Mutations in a minibinder against a Planctomycetaceae hemerythrin domain protein

The target was a hemerythrin domain-containing protein from a Planctomycetaceae bacterium.

Target sequence: MSRIISELEVAALKREHSALDDEIFKWRQWWEQLNEMGQPHFGEMGDRLAHFREHLSSHFEHEESQGCLSLMKHLPEKGADQAEALRKEHPQLLGELDHLISQLQQCEPAFTCWGSAREEFETFLDQLNSHEESEDALLEQLQ

Starting binder sequence: SSRFGRAPETPEEFLEEFREFPEEFREFLRSPARRDPKLRRDYRARGLLIYIFGPAYAAALAAQ

The two are predicted to dock like this:
Amino acid sequence: MSRIISELEVAALKREHSALDDEIFKWRQWWEQLNEMGQPHFGEMGDRLAHFREHLSSHFEHEESQGCLSLMKHLPEKGADQAEALRKEHPQLLGELDHLISQLQQCEPAFTCWGSAREEFETFLDQLNSHEESEDALLEQLQ
Amino acid sequence: SSRFGRAPETPEEFLEEFREFPEEFREFLRSPARRDPKLRRDYRARGLLIYIFGPAYAAALAAQ
């Protein structure tokens, strides 16, 4: 091997990262069908957020075991500290989602919570986007 | 000009905001712009906001 991580492995990691984005948006059609059958309700909003949480958790587990964070932690001095810092962000992000899911599932009356919950979720998405940008930057260093 | 604007205060405002997104998103996915990670994340954020916080969005689609 003339490289620490092969170009084929880097390309596979980049496809996996893009597939998460696509998978998250593809669920819209499936959830819309369920929503057309169900009543609008804050419990439903919490359930939808919990489904997203489950997919994000699976993505984080993959990054830690087989993805870029797994590969970079084996490199001496190159990216190992950065990969560990990104790994530590995973439980923090999931914890914020768990807090928000609990708020949405417990809110009564339903309409009064959604505005503040939306703002908190927008803040979470900014943090997730920043986290993923850092992962992309780490992947680019491997080329 | 703000990232996502502020939360709508009425169901009607919420409905208006989310009526246009599905067509915008479909057009984005068909274009070369979909390969831009920053734009994908922006559309992902809007789509998740609609999916999670927009029960009126699905009701409005069913009424059309």

All structures and binding changes described here were predicted by a model, with nothing measured in the lab.

The first mutant changed the binder's F to R at position 53, in helix 2, where the ring lay against target M45, A117, R118 and F121. It scored far below the starting design, which remained the running best. The model found no reliable placement for it, probably because a charge suited this largely nonpolar patch poorly.

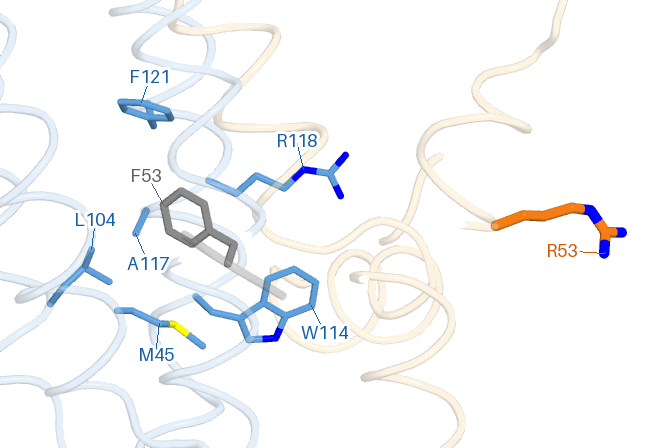
F to R at 53 on the earlier pose, near target M45, R118 and F121, with the old side chain gray, the new one orange and target residues blue. In every panel, a dashed line is a polar contact in that particular model; the text goes by what most predictions agree on, which may be fewer bonds.

Next came R to W at position 44 in helix 2. The arginine formed salt bridges with target D21 and E132, hydrogen-bonded to N129 and touched I24. Computed binding went down sharply, and the complex became uncertain. A bulky, neutral ring presumably could not replace a charge spanning two acidic residues.

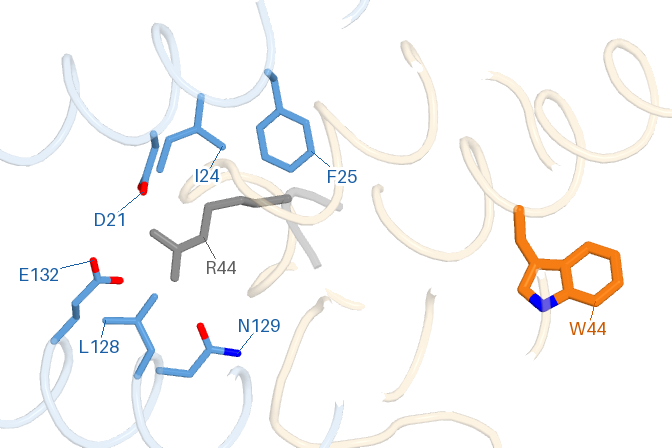
R to W at 44 on the earlier pose, near target D21, N129 and E132.

One mutant paired F to Y at position 14 in helix 1 with I to Y at 50 in helix 2. F14 only grazed target W114, and I50 had no lasting contact. The pair was predicted to be advantageous and became the running best. Y14 reached target R118, Y50 lay against Q33, L34 and M37, and helix 1 gained contacts with target W30 and L34. The wider packing probably helped, though neither tyrosine was tested alone.

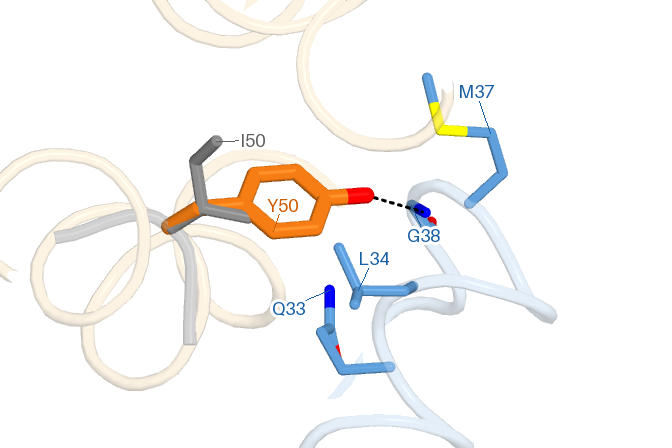
I to Y at 50, beside target Q33, L34 and M37.

The following mutant combined S to Y at position 1 in the opening loop, R to G at 19 in helix 1 and P to Q at 55 in helix 2. S1 hydrogen-bonded to target E122, R19 brushed M37, and P55 touched Q33 and H41, with a backbone hydrogen bond to the latter. By the model, this mutant was far less likely to bind, and its position on the target was unresolved. Glycine may have weakened helix 1, but any of the mutations could have been responsible.

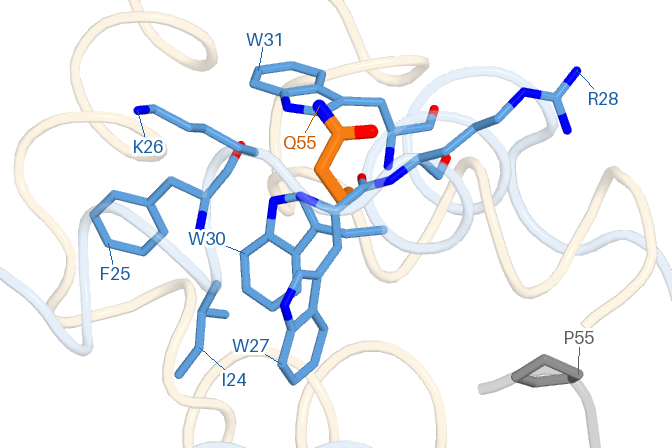
P to Q at 55 on the earlier pose, with target I24, F25, W27 and W30.

F to H at position 18 and P to R at 22, both in helix 1, came together with A to D at 45 in helix 2. F18 skimmed target M37, P22 rested on L34, and A45 on L125. This mutant scored above the running best and replaced it. H18 and R22 only grazed target N35, while D45 stayed against L125. In the binder's loop, R3 gained a hydrogen bond to the backbone of target L125 and contact with N129, and F4 settled on L125, although helix 1 lost contacts with R118 and N35. A better seated loop may explain the gain, which cannot be assigned to one mutation.

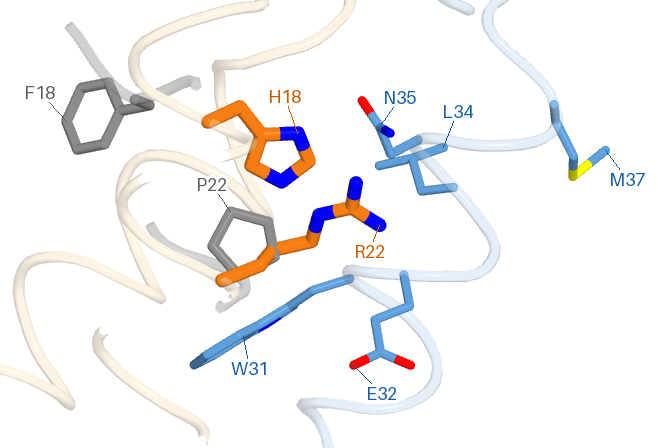
F to H at 18 and P to R at 22, near target L34, N35 and M37.

L to Q at position 48 altered a helix 2 residue nestled among target I24, F52 and F121. The mutation was predicted to be very damaging and left no dependable model of the complex. Burying a polar amide among these hydrophobic side chains was the likely cost.

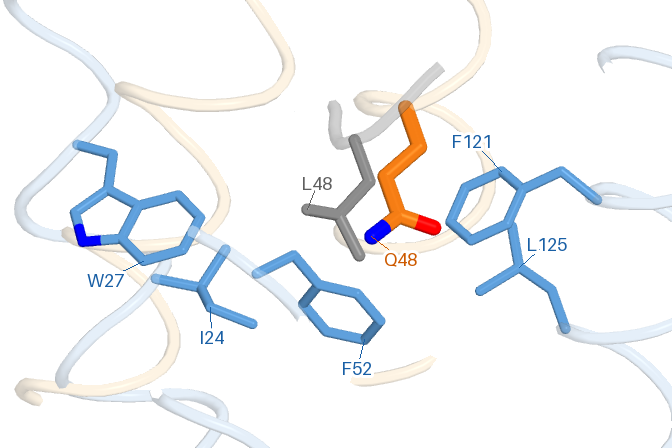
L to Q at 48 on the earlier pose, near target I24, F52 and F121.

Also in helix 2, D to L at position 45 was tried with A to V at 59. D45 touched target L125, and A59 touched P40 and F42. Computed binding fell steeply. L45 met target N129 instead and V59 kept the same neighbors, while binder R3 lost its hydrogen bond and R40 its salt bridge to target D22. One or both larger side chains may have nudged the helix out of place.

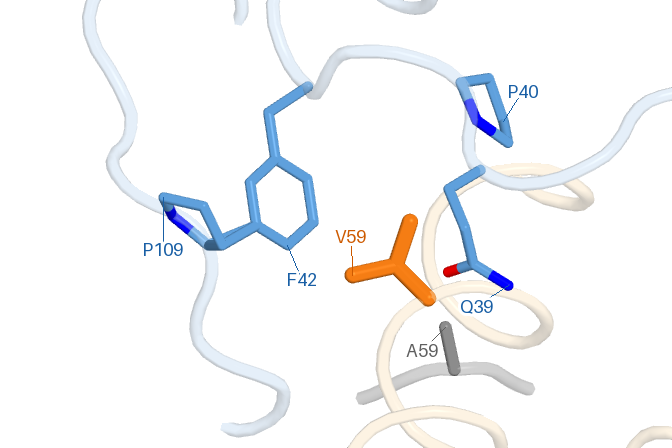
A to V at 59, beside target P40 and F42.

Another mutant carried R to K at position 26 in helix 1, with L to Q at 49 and A to L at 63 in helix 2. Of the old residues, only L49 made steady contact, with target F121, E122 and L125. The result scored far below the running best. K26 stayed free and L63 reached target F111, but Q49 merely brushed R118. Lost hydrophobic packing at 49 was the likeliest cause, though it was not isolated.

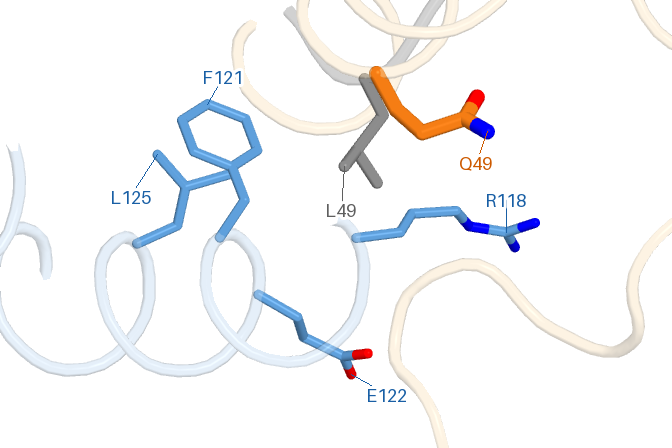
L to Q at 49, near target R118, F121, E122 and L125.

R to H at position 41 in helix 2 replaced an arginine that formed salt bridges with target E132 and D136. The model rated this mutant much less likely to bind. H41 hydrogen-bonded to E132, but both salt bridges vanished, the binder shifted and its loop lost contacts. Histidine was probably too short and too weakly charged for this acidic patch.

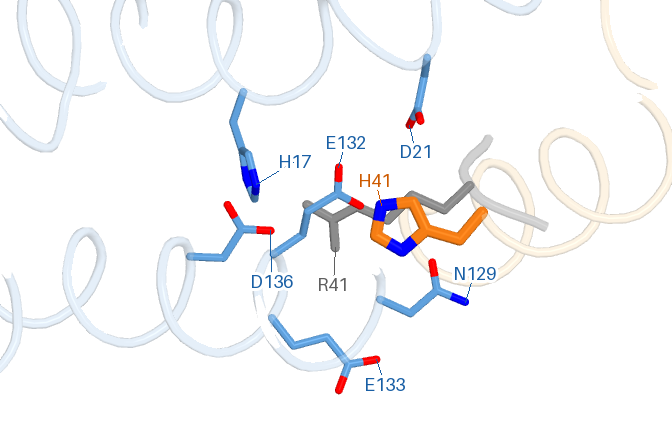
R to H at 41, near target E132 and D136.

R to Y at position 40 was then paired with I to E at 52, both in helix 2. R40 formed a salt bridge with target D22 and leaned on F25, while I52 sat among M45, R48, L49 and F121. The pair was predicted to be severely damaging, with no trustworthy binding geometry. Losing the salt bridge or burying an acid could each account for that.

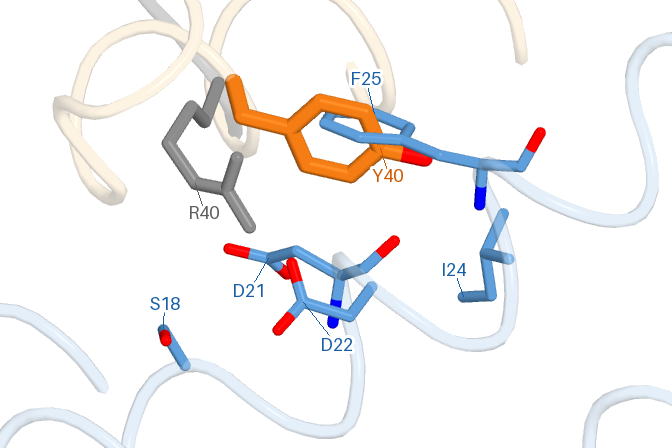
R to Y at 40 on the earlier pose, near target D21, D22 and F25.

F to L at position 21 changed a helix 1 residue that by now had no persistent target contact. Computed binding went down. L21 reached target W31 and binder R22 paired with E32, while the loop traded its contacts at target E122 and N129 and its hydrogen bond to L125 for a contact at R118. These mixed changes did not clearly explain the drop.

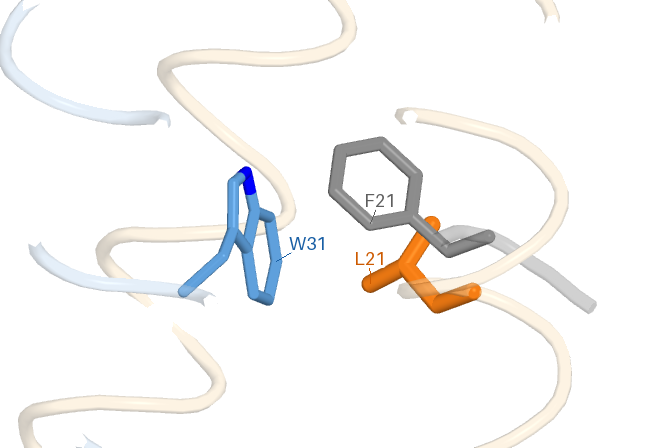
F to L at 21, beside target W31.

The next mutant joined F to Y at position 4 in the loop with R to H at 22 in helix 1. F4 lay on target E122 and L125, and R22 hardly touched N35. It scored far below the running best. The binder moved, with Y4 keeping only E122 and H22 meeting target R28. The added hydroxyl may have unseated the loop, but the histidine could also have driven the shift.

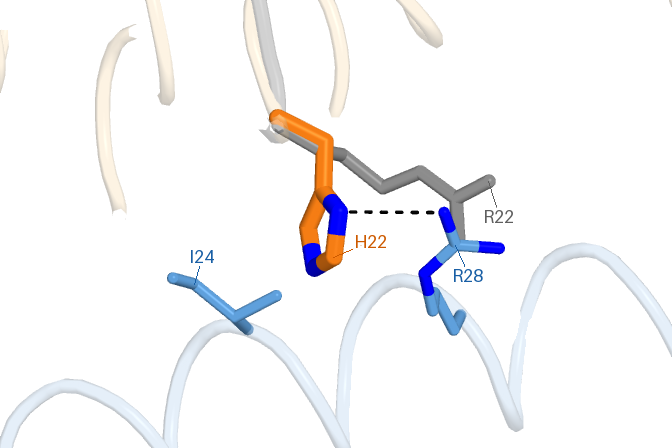
R to H at 22, with the old binder laid onto the new pose, near target I24 and R28.

A to I at position 56 enlarged a helix 2 residue that touched target F42 and M45. The mutation was predicted to be advantageous and was carried forward in the new running best. I56 packed against target M45, F111 and W114, and binder A7, R22 and P55 gained contacts, though a few were lost elsewhere. The branched side chain probably filled hydrophobic space that alanine had left open.

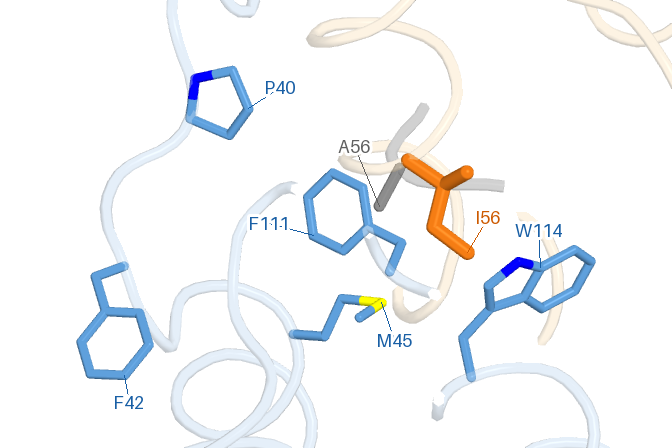
A to I at 56, among target M45, F111 and W114.

L to D at position 29 in helix 1 was combined with R to E at 41 and P to I at 55 in helix 2. L29 grazed target F25, R41 paired with E132 and D136, and P55 rested on P40, E44, M45 and R48. Computed binding dropped heavily, and the model could not settle on a complex. Repulsion between binder E41 and the target's acids was a plausible cause, consistent with the histidine result there, but the other mutations may have contributed.

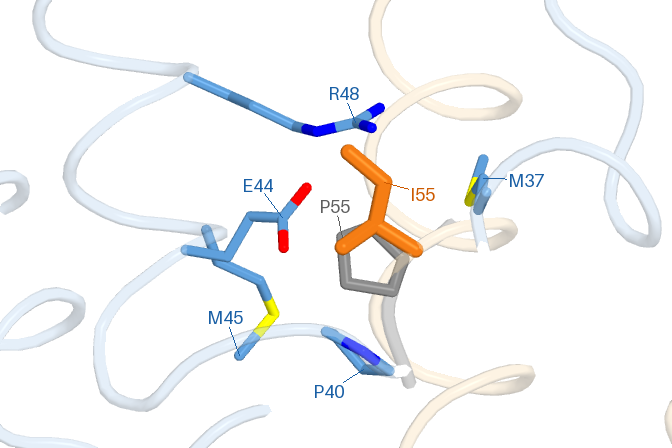
P to I at 55 on the earlier pose, near target P40, E44, M45 and R48.

R to H at position 44 revisited the arginine that bridged target D21 and E132 and now touched I24 and F25. This mutant was far less likely to bind, by the model. H44 retained only I24, and binder Y51 lost its hydrogen bond to target H51. As with tryptophan, the missing salt bridges seemed the main cost.

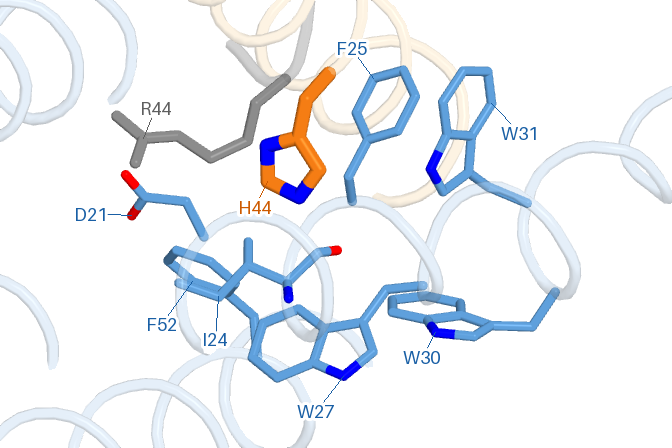
R to H at 44, near target D21, I24 and F25.

F to M at binder position 25 replaced a helix 1 ring that sat against the target's own F25, W30 and W31. It scored below the running best. M25 kept target F25 and W31 but lost W30, and binder F4 and A7 lost loop contacts. A flexible chain probably fitted this aromatic cluster less well than a flat ring.

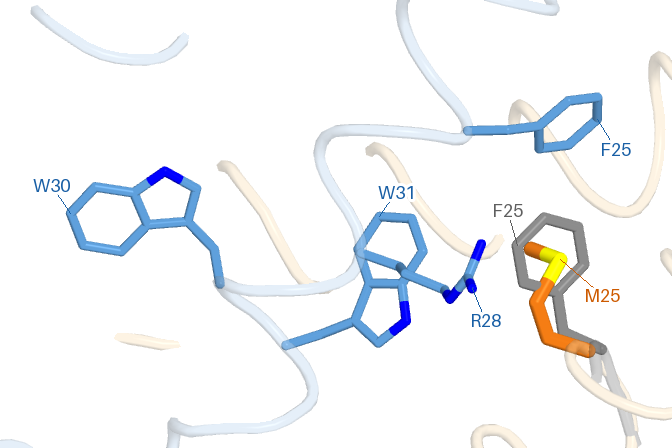
F to M at binder position 25, beside target F25, W30 and W31.

R to L at position 44 put a nonpolar side chain in place of the arginine linking target D21 and E132. The change was predicted to be very damaging, and no convincing complex emerged. Together with the tryptophan and histidine results, this suggested that the site needed a long, positively charged side chain.

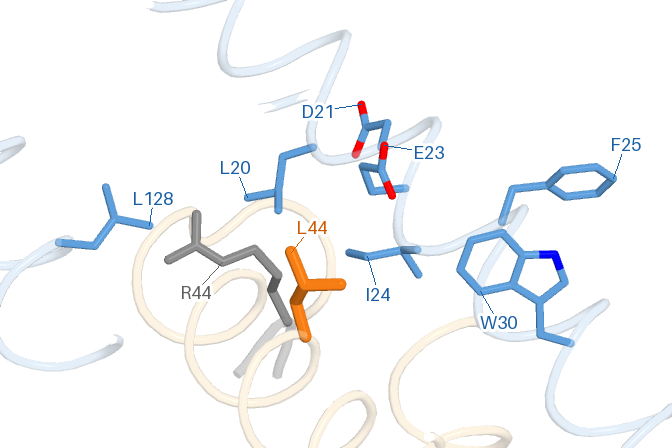
R to L at 44, near target D21, I24 and F25.

A to Y at position 7 in the loop accompanied I to D at 52 in helix 2. A7 touched target W114 and R118, and I52 touched R48 and L49. Computed binding went far down, leaving the binder's placement in doubt. Tyrosine may have crowded the loop, although the loss also echoed the earlier mutant with an acid at 52.

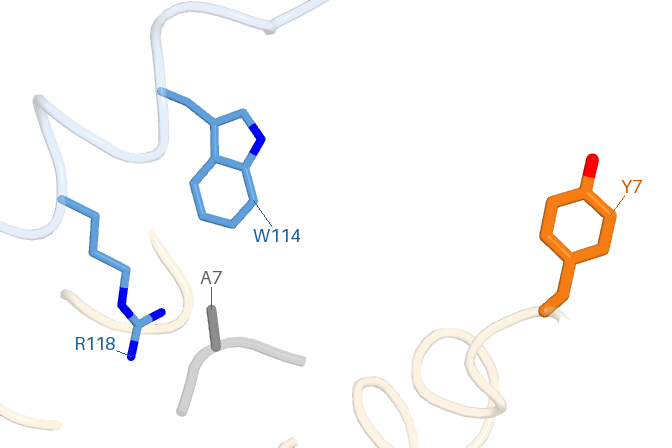
A to Y at 7 on the earlier pose, near target W114 and R118.

The best design overall carried F to Y at 14, F to H at 18, P to R at 22, A to D at 45, I to Y at 50 and A to I at 56. It scored far above the starting design, and its interface was predicted with confidence.

Final binder sequence: SSRFGRAPETPEEYLEEHREFREEFREFLRSPARRDPKLRRDYRDRGLLYYIFGPIYAAALAAQ

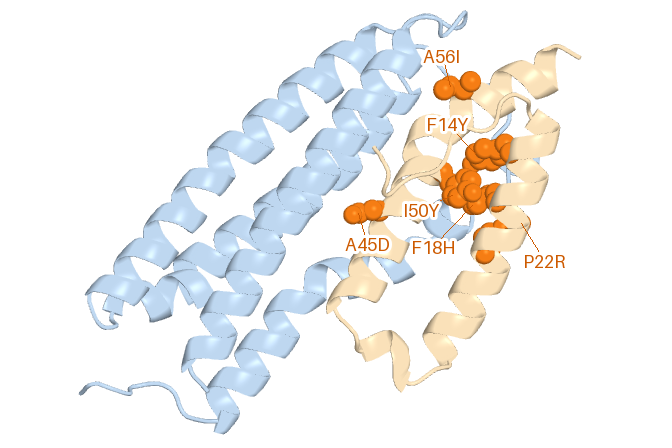
The final complex, with the target pale blue, the binder pale orange and side chains that differ from the start as orange spheres.

The predictions favored a binder whose helix 2 presented positive charge at one end and hydrophobic side chains along the rest. Arginine was preferred at 44, facing target D21 and E132, and at 41, facing E132 and D136. The hydrophobic anchors were L48 against target W27, F52 and F121, F53 against M45, L104 and F121, and I56 against M45, F111 and W114, where the larger side chain gave the only gain traced to a single mutation. In helix 1, phenylalanine was favored over methionine at 25, beside target W30 and W31, and over leucine at 21. Keeping binder R40, L49, I52, P55 and the loop's F4 also looked prudent, though these were only changed alongside other residues.

The model disfavored removing the charge at 41 or 44 and placing polar or charged side chains at 48 or 53, and probably at 49 or 52. Added bulk looked useful at 56, but mutants with larger hydrophobic side chains at 45 and 59, or tyrosine at 7, scored poorly.